# Mutating a nanobody against a DUF4258 domain-containing protein

The target, a DUF4258 domain-containing protein: MSLRDIQERIQTNNYCLTRHALEECRARQIRLQDVKDAVSNGKVIETHVDDWGFDCFLVAGERFKGDVIHVACKIVEDVLQINMVYYPHPHLWEIDRKRKKR

The starting nanobody, numbered sequentially along its chain: QVQLVESGGGLVQAGGSLRLSCVVSGSVSGNISTGWYRQAPGKQRELVAAIDSEGTAGYVDSVKGRFTISKDNAKKTVYLQMNSLKPEDTADYFCNLIAYAFRLIDVWGQGTQVTVSS

A model of the two together, with the target as the first chain:
């Protein structure tokens, strides 16, 4: 399985977000389109196979230039399941957000 | 199980210095982000300094230039060097470690008290 396989599932709407991934997106003000954009322009930075034999991927991509998020996902019965979405630097992100809050 | 233990707090005169340590025990991997927070009585806990897995550091304006966050990966320790301390720096100081990969690790230490006298 490759990045192209992940991106194809995004393009054909053959994906889902877990409840946890949706909650993380809401908490961090990450829109679904941001996740789709990050996967579409991103790259796989980590892979493994979980205890159930599913291929797991960590995709790093930008929702906007310079604004990197990580998308943790796996392939479950030919569906891309998005399990986690986060900023790779959560504490530094919090500092930047507070500085720009006016 | 991942645990954080802070140390290095104490009583110091204004203008003085303290170095806080946050020792990480247990296994942690992936992208590791560490923040130092403080909480004065009756106030909300606030982030004051952060460091990521690549060593990039950030600070809030109130401590910039006075506080330095650093880490020693061999000792699994994150430090907060606090110089030019002011009475308003008086607080409980806590470290928080967040590691993301395929599971979330989000742990807090128990805190260490810093008291700055005038």

All structures and binding outcomes here are computed predictions, and none has been measured in the laboratory.

## Ser33Lys

Does Ser33Lys, in the binder's CDR1, weaken predicted binding?

Yes, greatly. In the starting design, which serves as the template, Ser33 rests against target Pro90 and hydrogen-bonds to target His91. With lysine, no reliable complex emerges. A long, charged side chain probably cannot fit where the small hydroxyl sits, and the template keeps serine.

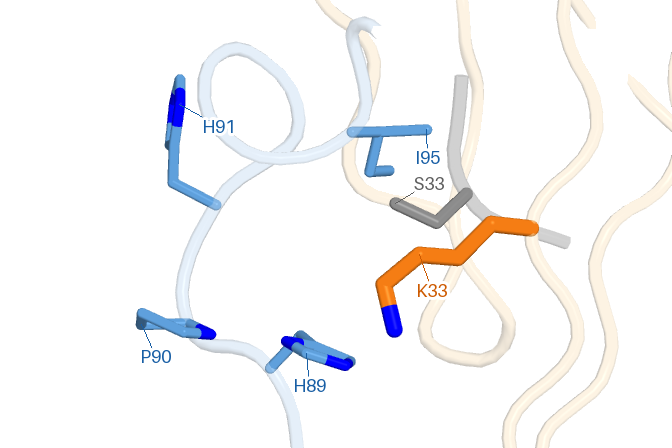
Ser33Lys near target His89, Pro90, His91 and Ile95, with the old side chain gray, the new one orange and target residues blue. In every panel, a dashed line is a polar contact in that particular model; the text counts only contacts that most of the models share.

## Gly35Leu and Tyr100Ile

True or false: the variant with Gly35Leu in CDR1 and Tyr100Ile in CDR3 is predicted to bind less tightly than the template.

True, far less tightly. Binder Gly35 only grazes target His91, while Tyr100 lies against target Met84, Tyr86 and Pro90. The variant cannot be placed with confidence. Leucine may crowd the histidine, but the two mutations cannot be separated, and both are dropped.

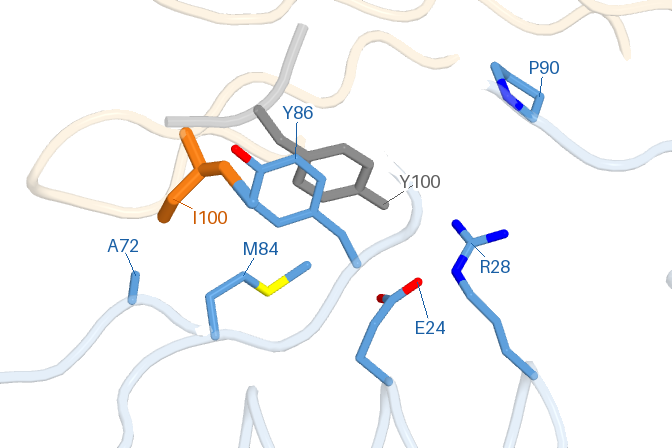
Tyr100Ile, with target residues including Met84, Tyr86 and Pro90.

## Ala50Gly and Tyr100Leu

True or false: Ala50Gly in CDR2 with Tyr100Leu makes the nanobody a weaker predicted binder.

False; its computed binding barely shifts. Glycine loosens the packing that Ala50 has with target His91 and Leu92, and binder Ser33 loses its backbone hydrogen bond to that histidine. Leu100 holds on to target Tyr86 and Pro90 and trades Met84 for Pro88. An aromatic ring thus seems dispensable at position 100. The template stays unchanged.

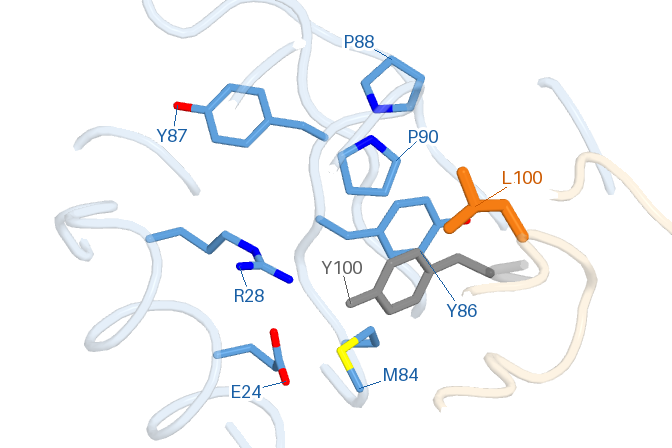
Tyr100Leu, with target residues including Met84, Tyr86, Pro88 and Pro90.

## Leu104Met

Is the Leu104Met variant, altered in CDR3, predicted to be better, worse or tied?

Tied. Leucine only brushes target Met84, whereas the longer methionine settles against it. The closer hydrophobic contact brings no clear gain, so the template keeps leucine.

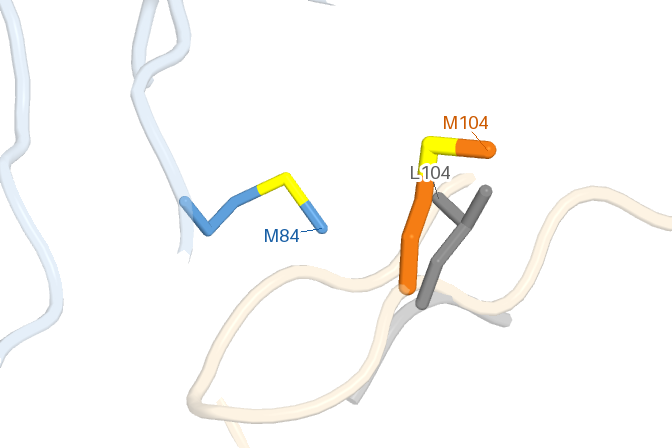
Leu104Met beside target Met84.

## Gly35Asn, Tyr59Ser and Arg103Thr

Do Gly35Asn, Tyr59Ser and Arg103Thr weaken modelled binding?

Yes, severely, and the template stands. In it, Gly35 skims target His91, Tyr59 in CDR2 skims target Ile95 and Arg99, and Arg103 in CDR3 has no lasting target partner. Although little contact is at stake, the variant finds no dependable binding position. Glycine may matter for the space it leaves, though any of the three mutations could contribute.

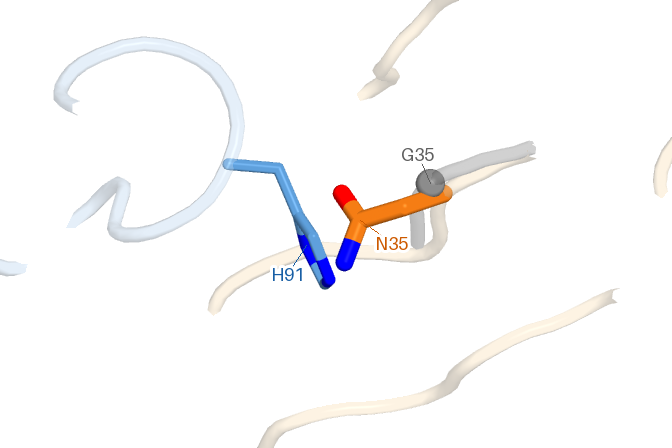
Gly35Asn near target His91, with the variant laid onto the template's pose.

## Ala50Lys, Asp52Tyr and Phe102Leu

True or false: the variant with Ala50Lys, Asp52Tyr and Phe102Leu is expected to hold the target less tightly than the template.

True, by a wide margin, so it is discarded. In CDR2, Ala50 touches target His91 and Leu92, and Asp52 hydrogen-bonds to target His89 while leaning on it and Leu92. In CDR3, Phe102 meets target Glu46, His48, Cys56 and Phe57. The variant adds bulk at one patch and removes a ring from the other. Its placement is too uncertain to show which matters.

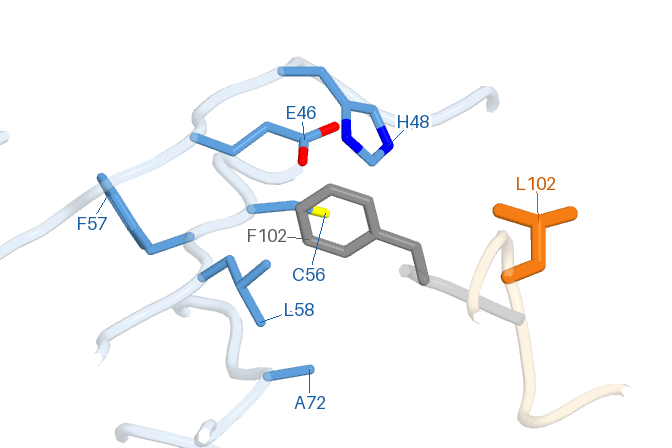
Phe102Leu laid onto the template's pose, near target Glu46, His48, Cys56 and Phe57.

## Ser33Asn, Gly35Asn and Ala50Leu

True or false: Ser33Asn, Gly35Asn and Ala50Leu together give a weaker binder in the prediction.

True, it is predicted to be much weaker. All three template residues are small and lie by target His91, and all three replacements are larger. No convincing complex forms, plausibly because the histidine runs out of room. None is retained.

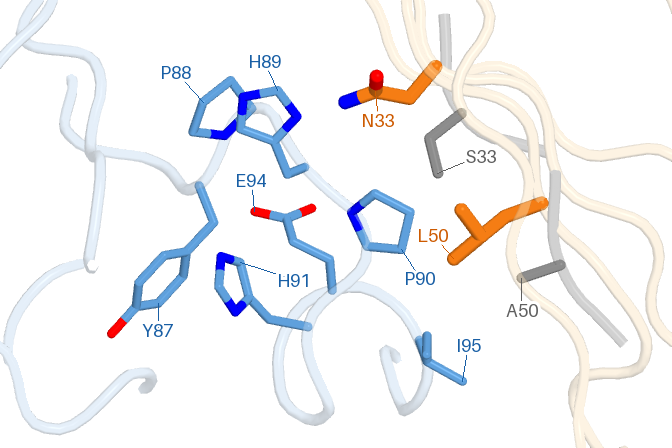
Ser33Asn and Ala50Leu, with target residues including His89, Pro90, His91 and Glu94.

## Ser33Leu, Gly35Arg and Arg103Lys

Which describes the prediction for Ser33Leu, Gly35Arg and Arg103Lys: better, worse or a tie?

Worse, and the template remains. Leucine lacks the hydroxyl that Ser33 offers target His91, and arginine adds bulk and charge next to the same histidine. Arg103Lys conserves charge at a position without steady contact, so the CDR1 mutations are the likelier cause, though there is no trustworthy pose to check.

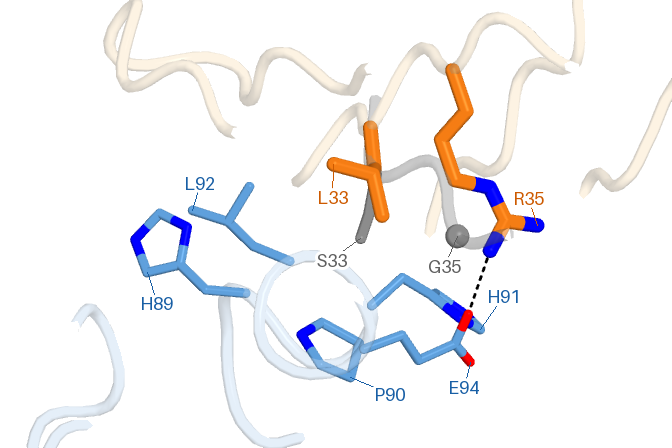
Ser33Leu and Gly35Arg near target His89, Pro90, His91, Leu92 and Glu94.

## Ile98Lys, Ala101Gly and Phe102Trp

Do the CDR3 mutations Ile98Lys, Ala101Gly and Phe102Trp weaken predicted binding?

No, they strengthen it, and this variant becomes the template. Trp102 gives up target Glu46, keeps His48, Cys56 and Phe57, and reaches Ala72, Cys73, Lys74 and Asn83. It also hydrogen-bonds to the backbone of target Phe57. Tryptophan's broader ring and NH group may suit these strands better than phenylalanine does.

Lys98 lies against target Pro90 and His91 as isoleucine did, and Gly101 lightly touches target Met84 as well as Tyr86. Tryptophan makes the most visible change, but this variant cannot assign it the credit.

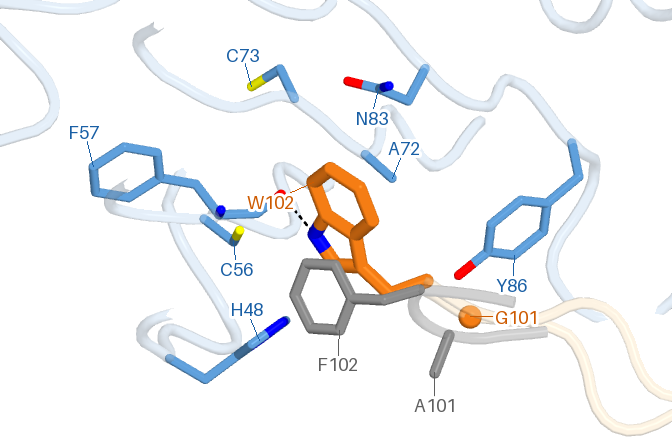
Phe102Trp and Ala101Gly, with target residues including His48, Phe57, Ala72, Asn83 and Tyr86.

## Ala57Thr and Leu104Met

True or false: the variant with Ala57Thr and Leu104Met is computed to bind less tightly than the new template.

False; it is predicted to bind more tightly, and both mutations join the template. Binder position 57, in CDR2, grazes target Leu92 before and after, and position 104 packs against target Met84 with either side chain. These contacts do not explain the gain. Leu104Met alone tied earlier, so either threonine or the altered CDR3 setting may make the difference.

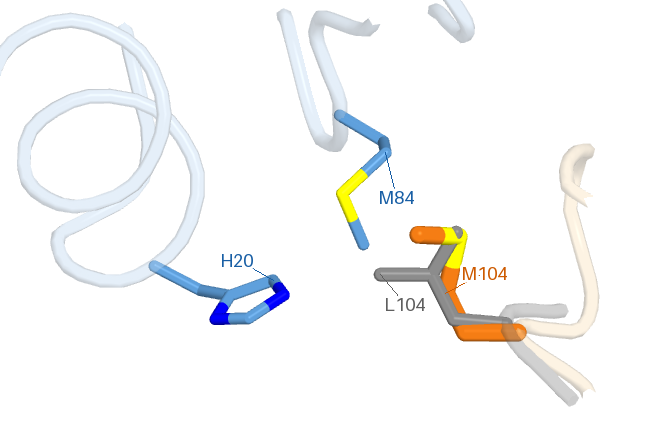
Leu104Met with target His20 and Met84.

## Asp52Tyr, Gly58Ser and Tyr59Trp

True or false: Asp52Tyr, Gly58Ser and Tyr59Trp, all in CDR2, make a weaker modelled binder.

True, much weaker, and they are rejected. Tyr52 exchanges aspartate's hydrogen bond to target His89 for one to the Leu92 backbone, and binder Glu54 takes up the bond to that histidine. However, binder Ala50 and Thr56 lose their packing with target Leu92, binder Leu47 loses target Glu94, and positions 58 and 59 no longer brush target Ile95. The new hydrogen bonds apparently cannot repay a looser fit against this helix.

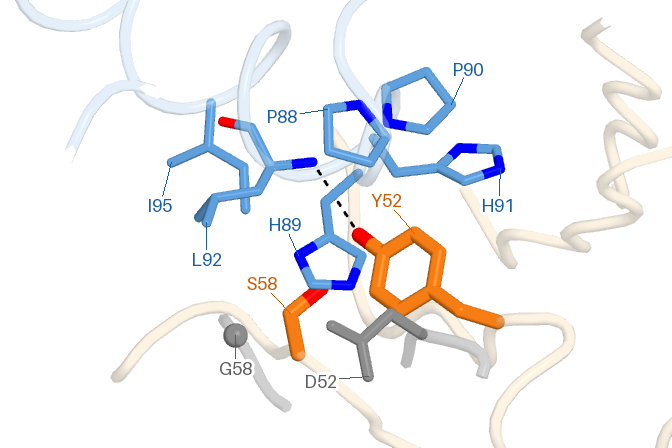
Asp52Tyr and Gly58Ser, with target residues including His89, His91, Leu92 and Ile95.

## Ser33Leu

Is Ser33Leu alone predicted to be better, worse or tied?

Far worse. Serine's contact with target Pro90 and hydrogen bond to His91 give way to an uncertain placement. Both lysine and leucine have now failed as single mutations, suggesting that this site needs a small, polar residue. Serine stays.

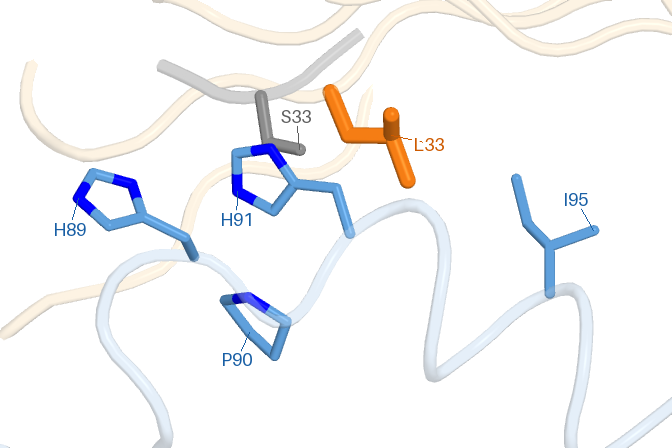
Ser33Leu near target His89, Pro90, His91 and Ile95.

## Tyr100Met

Does Tyr100Met weaken computed binding?

No, it strengthens it, and Met100 enters the template. Methionine preserves the packing against target Tyr86 and Pro90, although position 100 loses its backbone hydrogen bond to that tyrosine. Binder Trp102 also gains contact with target Met84. A flexible, unbranched side chain may let the loop settle more closely.

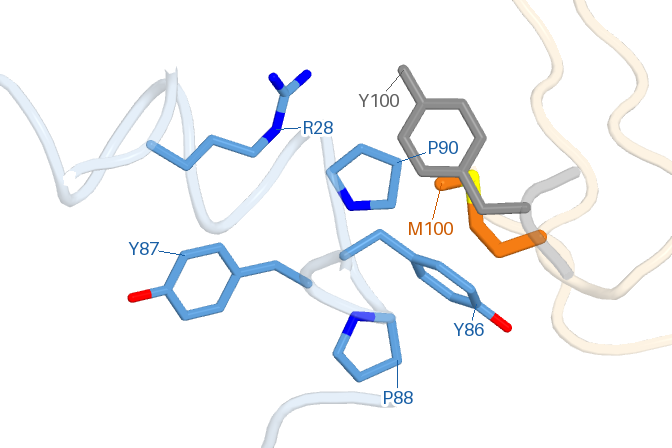
Tyr100Met, with target residues including Tyr86, Pro88 and Pro90.

## Gly35Tyr

True or false: the Gly35Tyr variant is predicted to bind less tightly than the template.

True, far less tightly. A large ring replaces a glycine that only just reaches target His91, and no credible complex remains. This single mutation supports the idea that the histidine needs free space here, as do the earlier losses involving leucine, asparagine and arginine. Glycine stays.

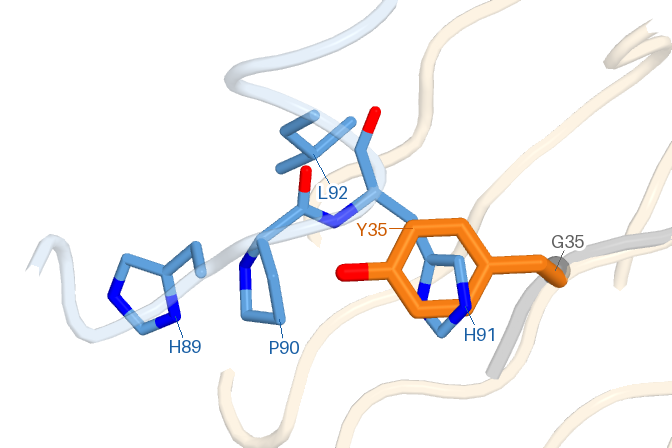
Gly35Tyr laid onto the template's pose, near target His89, Pro90, His91 and Leu92.

## Lys98Ile

True or false: Lys98Ile, which restores the starting residue, makes a weaker predicted binder.

True, markedly weaker, so lysine is kept. Both residues lie against target Pro90 and His91, but with isoleucine, binder Trp102 loses target Met84. Lysine therefore matters in this template, perhaps by shaping CDR3, although the contacts hardly explain so large an effect.

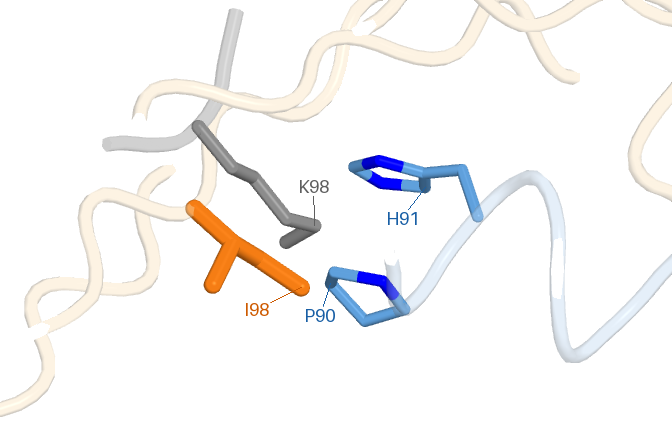
Lys98Ile beside target Pro90 and His91.

## Asn31Ile, Trp102Gly and Met104Leu

How does the prediction come out for Asn31Ile, Trp102Gly and Met104Leu: better, worse or tied?

Far worse, and the template holds. The nanobody shifts to a different pose. Position 31 in CDR1 loses its packing and hydrogen bond with target Pro88. Gly102 leaves tryptophan's patch and merely skims target Asp50, Asp51 and Trp52, while position 104 moves from target Met84 and Tyr86 to Lys74 and Asn83. Losing the large ring is a plausible cause, but it is not isolated.

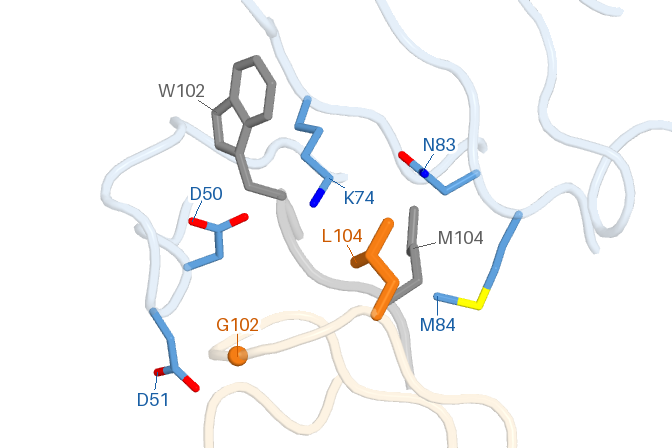
Trp102Gly and Met104Leu near target Asp50, Asp51, Lys74, Asn83 and Met84, with the old binder laid onto the new pose.

## Gly58His and Trp102Phe

Do Gly58His and Trp102Phe weaken expected binding?

Yes, substantially, and neither is kept. Phe102 retains target His48, Cys56, Phe57 and Ala72 but loses Cys73, Asn83, Met84 and the hydrogen bond to the Phe57 backbone. His58 presses on target Leu92, which glycine only grazed, while binder Ala50, Asp52 and Thr56 lose their hold on that leucine. Binder Tyr37 gains packing with target Glu94, evidently too little to compensate. Either mutation could be responsible.

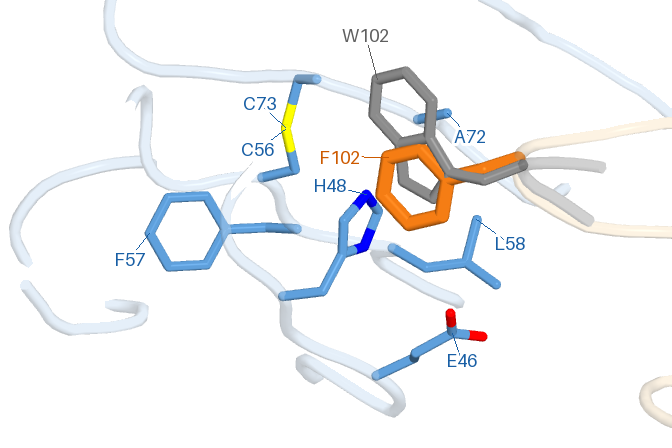
Trp102Phe, with target residues including His48, Cys56, Phe57, Ala72 and Cys73.

## The best design and what the predictions favor

The best design carries Ala57Thr, Ile98Lys, Tyr100Met, Ala101Gly, Phe102Trp and Leu104Met. It is predicted to bind far better than the start, with a confidently modelled interface.

Its sequence: QVQLVESGGGLVQAGGSLRLSCVVSGSVSGNISTGWYRQAPGKQRELVAAIDSEGTTGYVDSVKGRFTISKDNAKKTVYLQMNSLKPEDTADYFCNLKAMGWRMIDVWGQGTQVTVSS

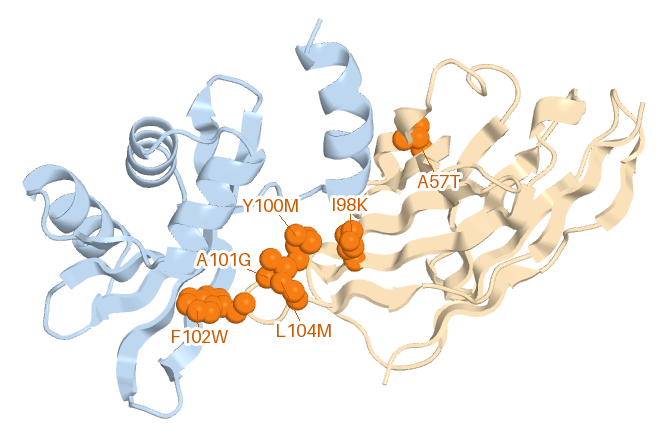
The final complex, with the target pale blue, the binder pale orange and side chains that differ from the start as orange spheres.

Around target His91, the predictions favor room and hydrogen-bonding partners. The binder supplies small residues at Ser33, Gly35 and Ala50, with Ser33 and Asn96 bonding to the histidine. Framework Tyr37 and Leu47, never varied here, meet target His91 and Glu94. Binder Ala50, Asp52 and Thr56 cover target Leu92, and binder Asn31 bonds to the backbone of target Pro88.

In CDR3, they favor lysine over isoleucine at 98 and a flexible, hydrophobic methionine at 100, against target Tyr86 and Pro90. Tryptophan at 102 appears to anchor the loop on the target's strands, though it is only ever changed alongside other mutations. Binder Gly101 and Met104 complete the contact with target Tyr86 and Met84, with their individual value unproven.

The predictions argue against enlarging binder positions 33 and 35 and, less directly, against shrinking Trp102 or adding CDR2 bulk that disturbs the packing on target Leu92.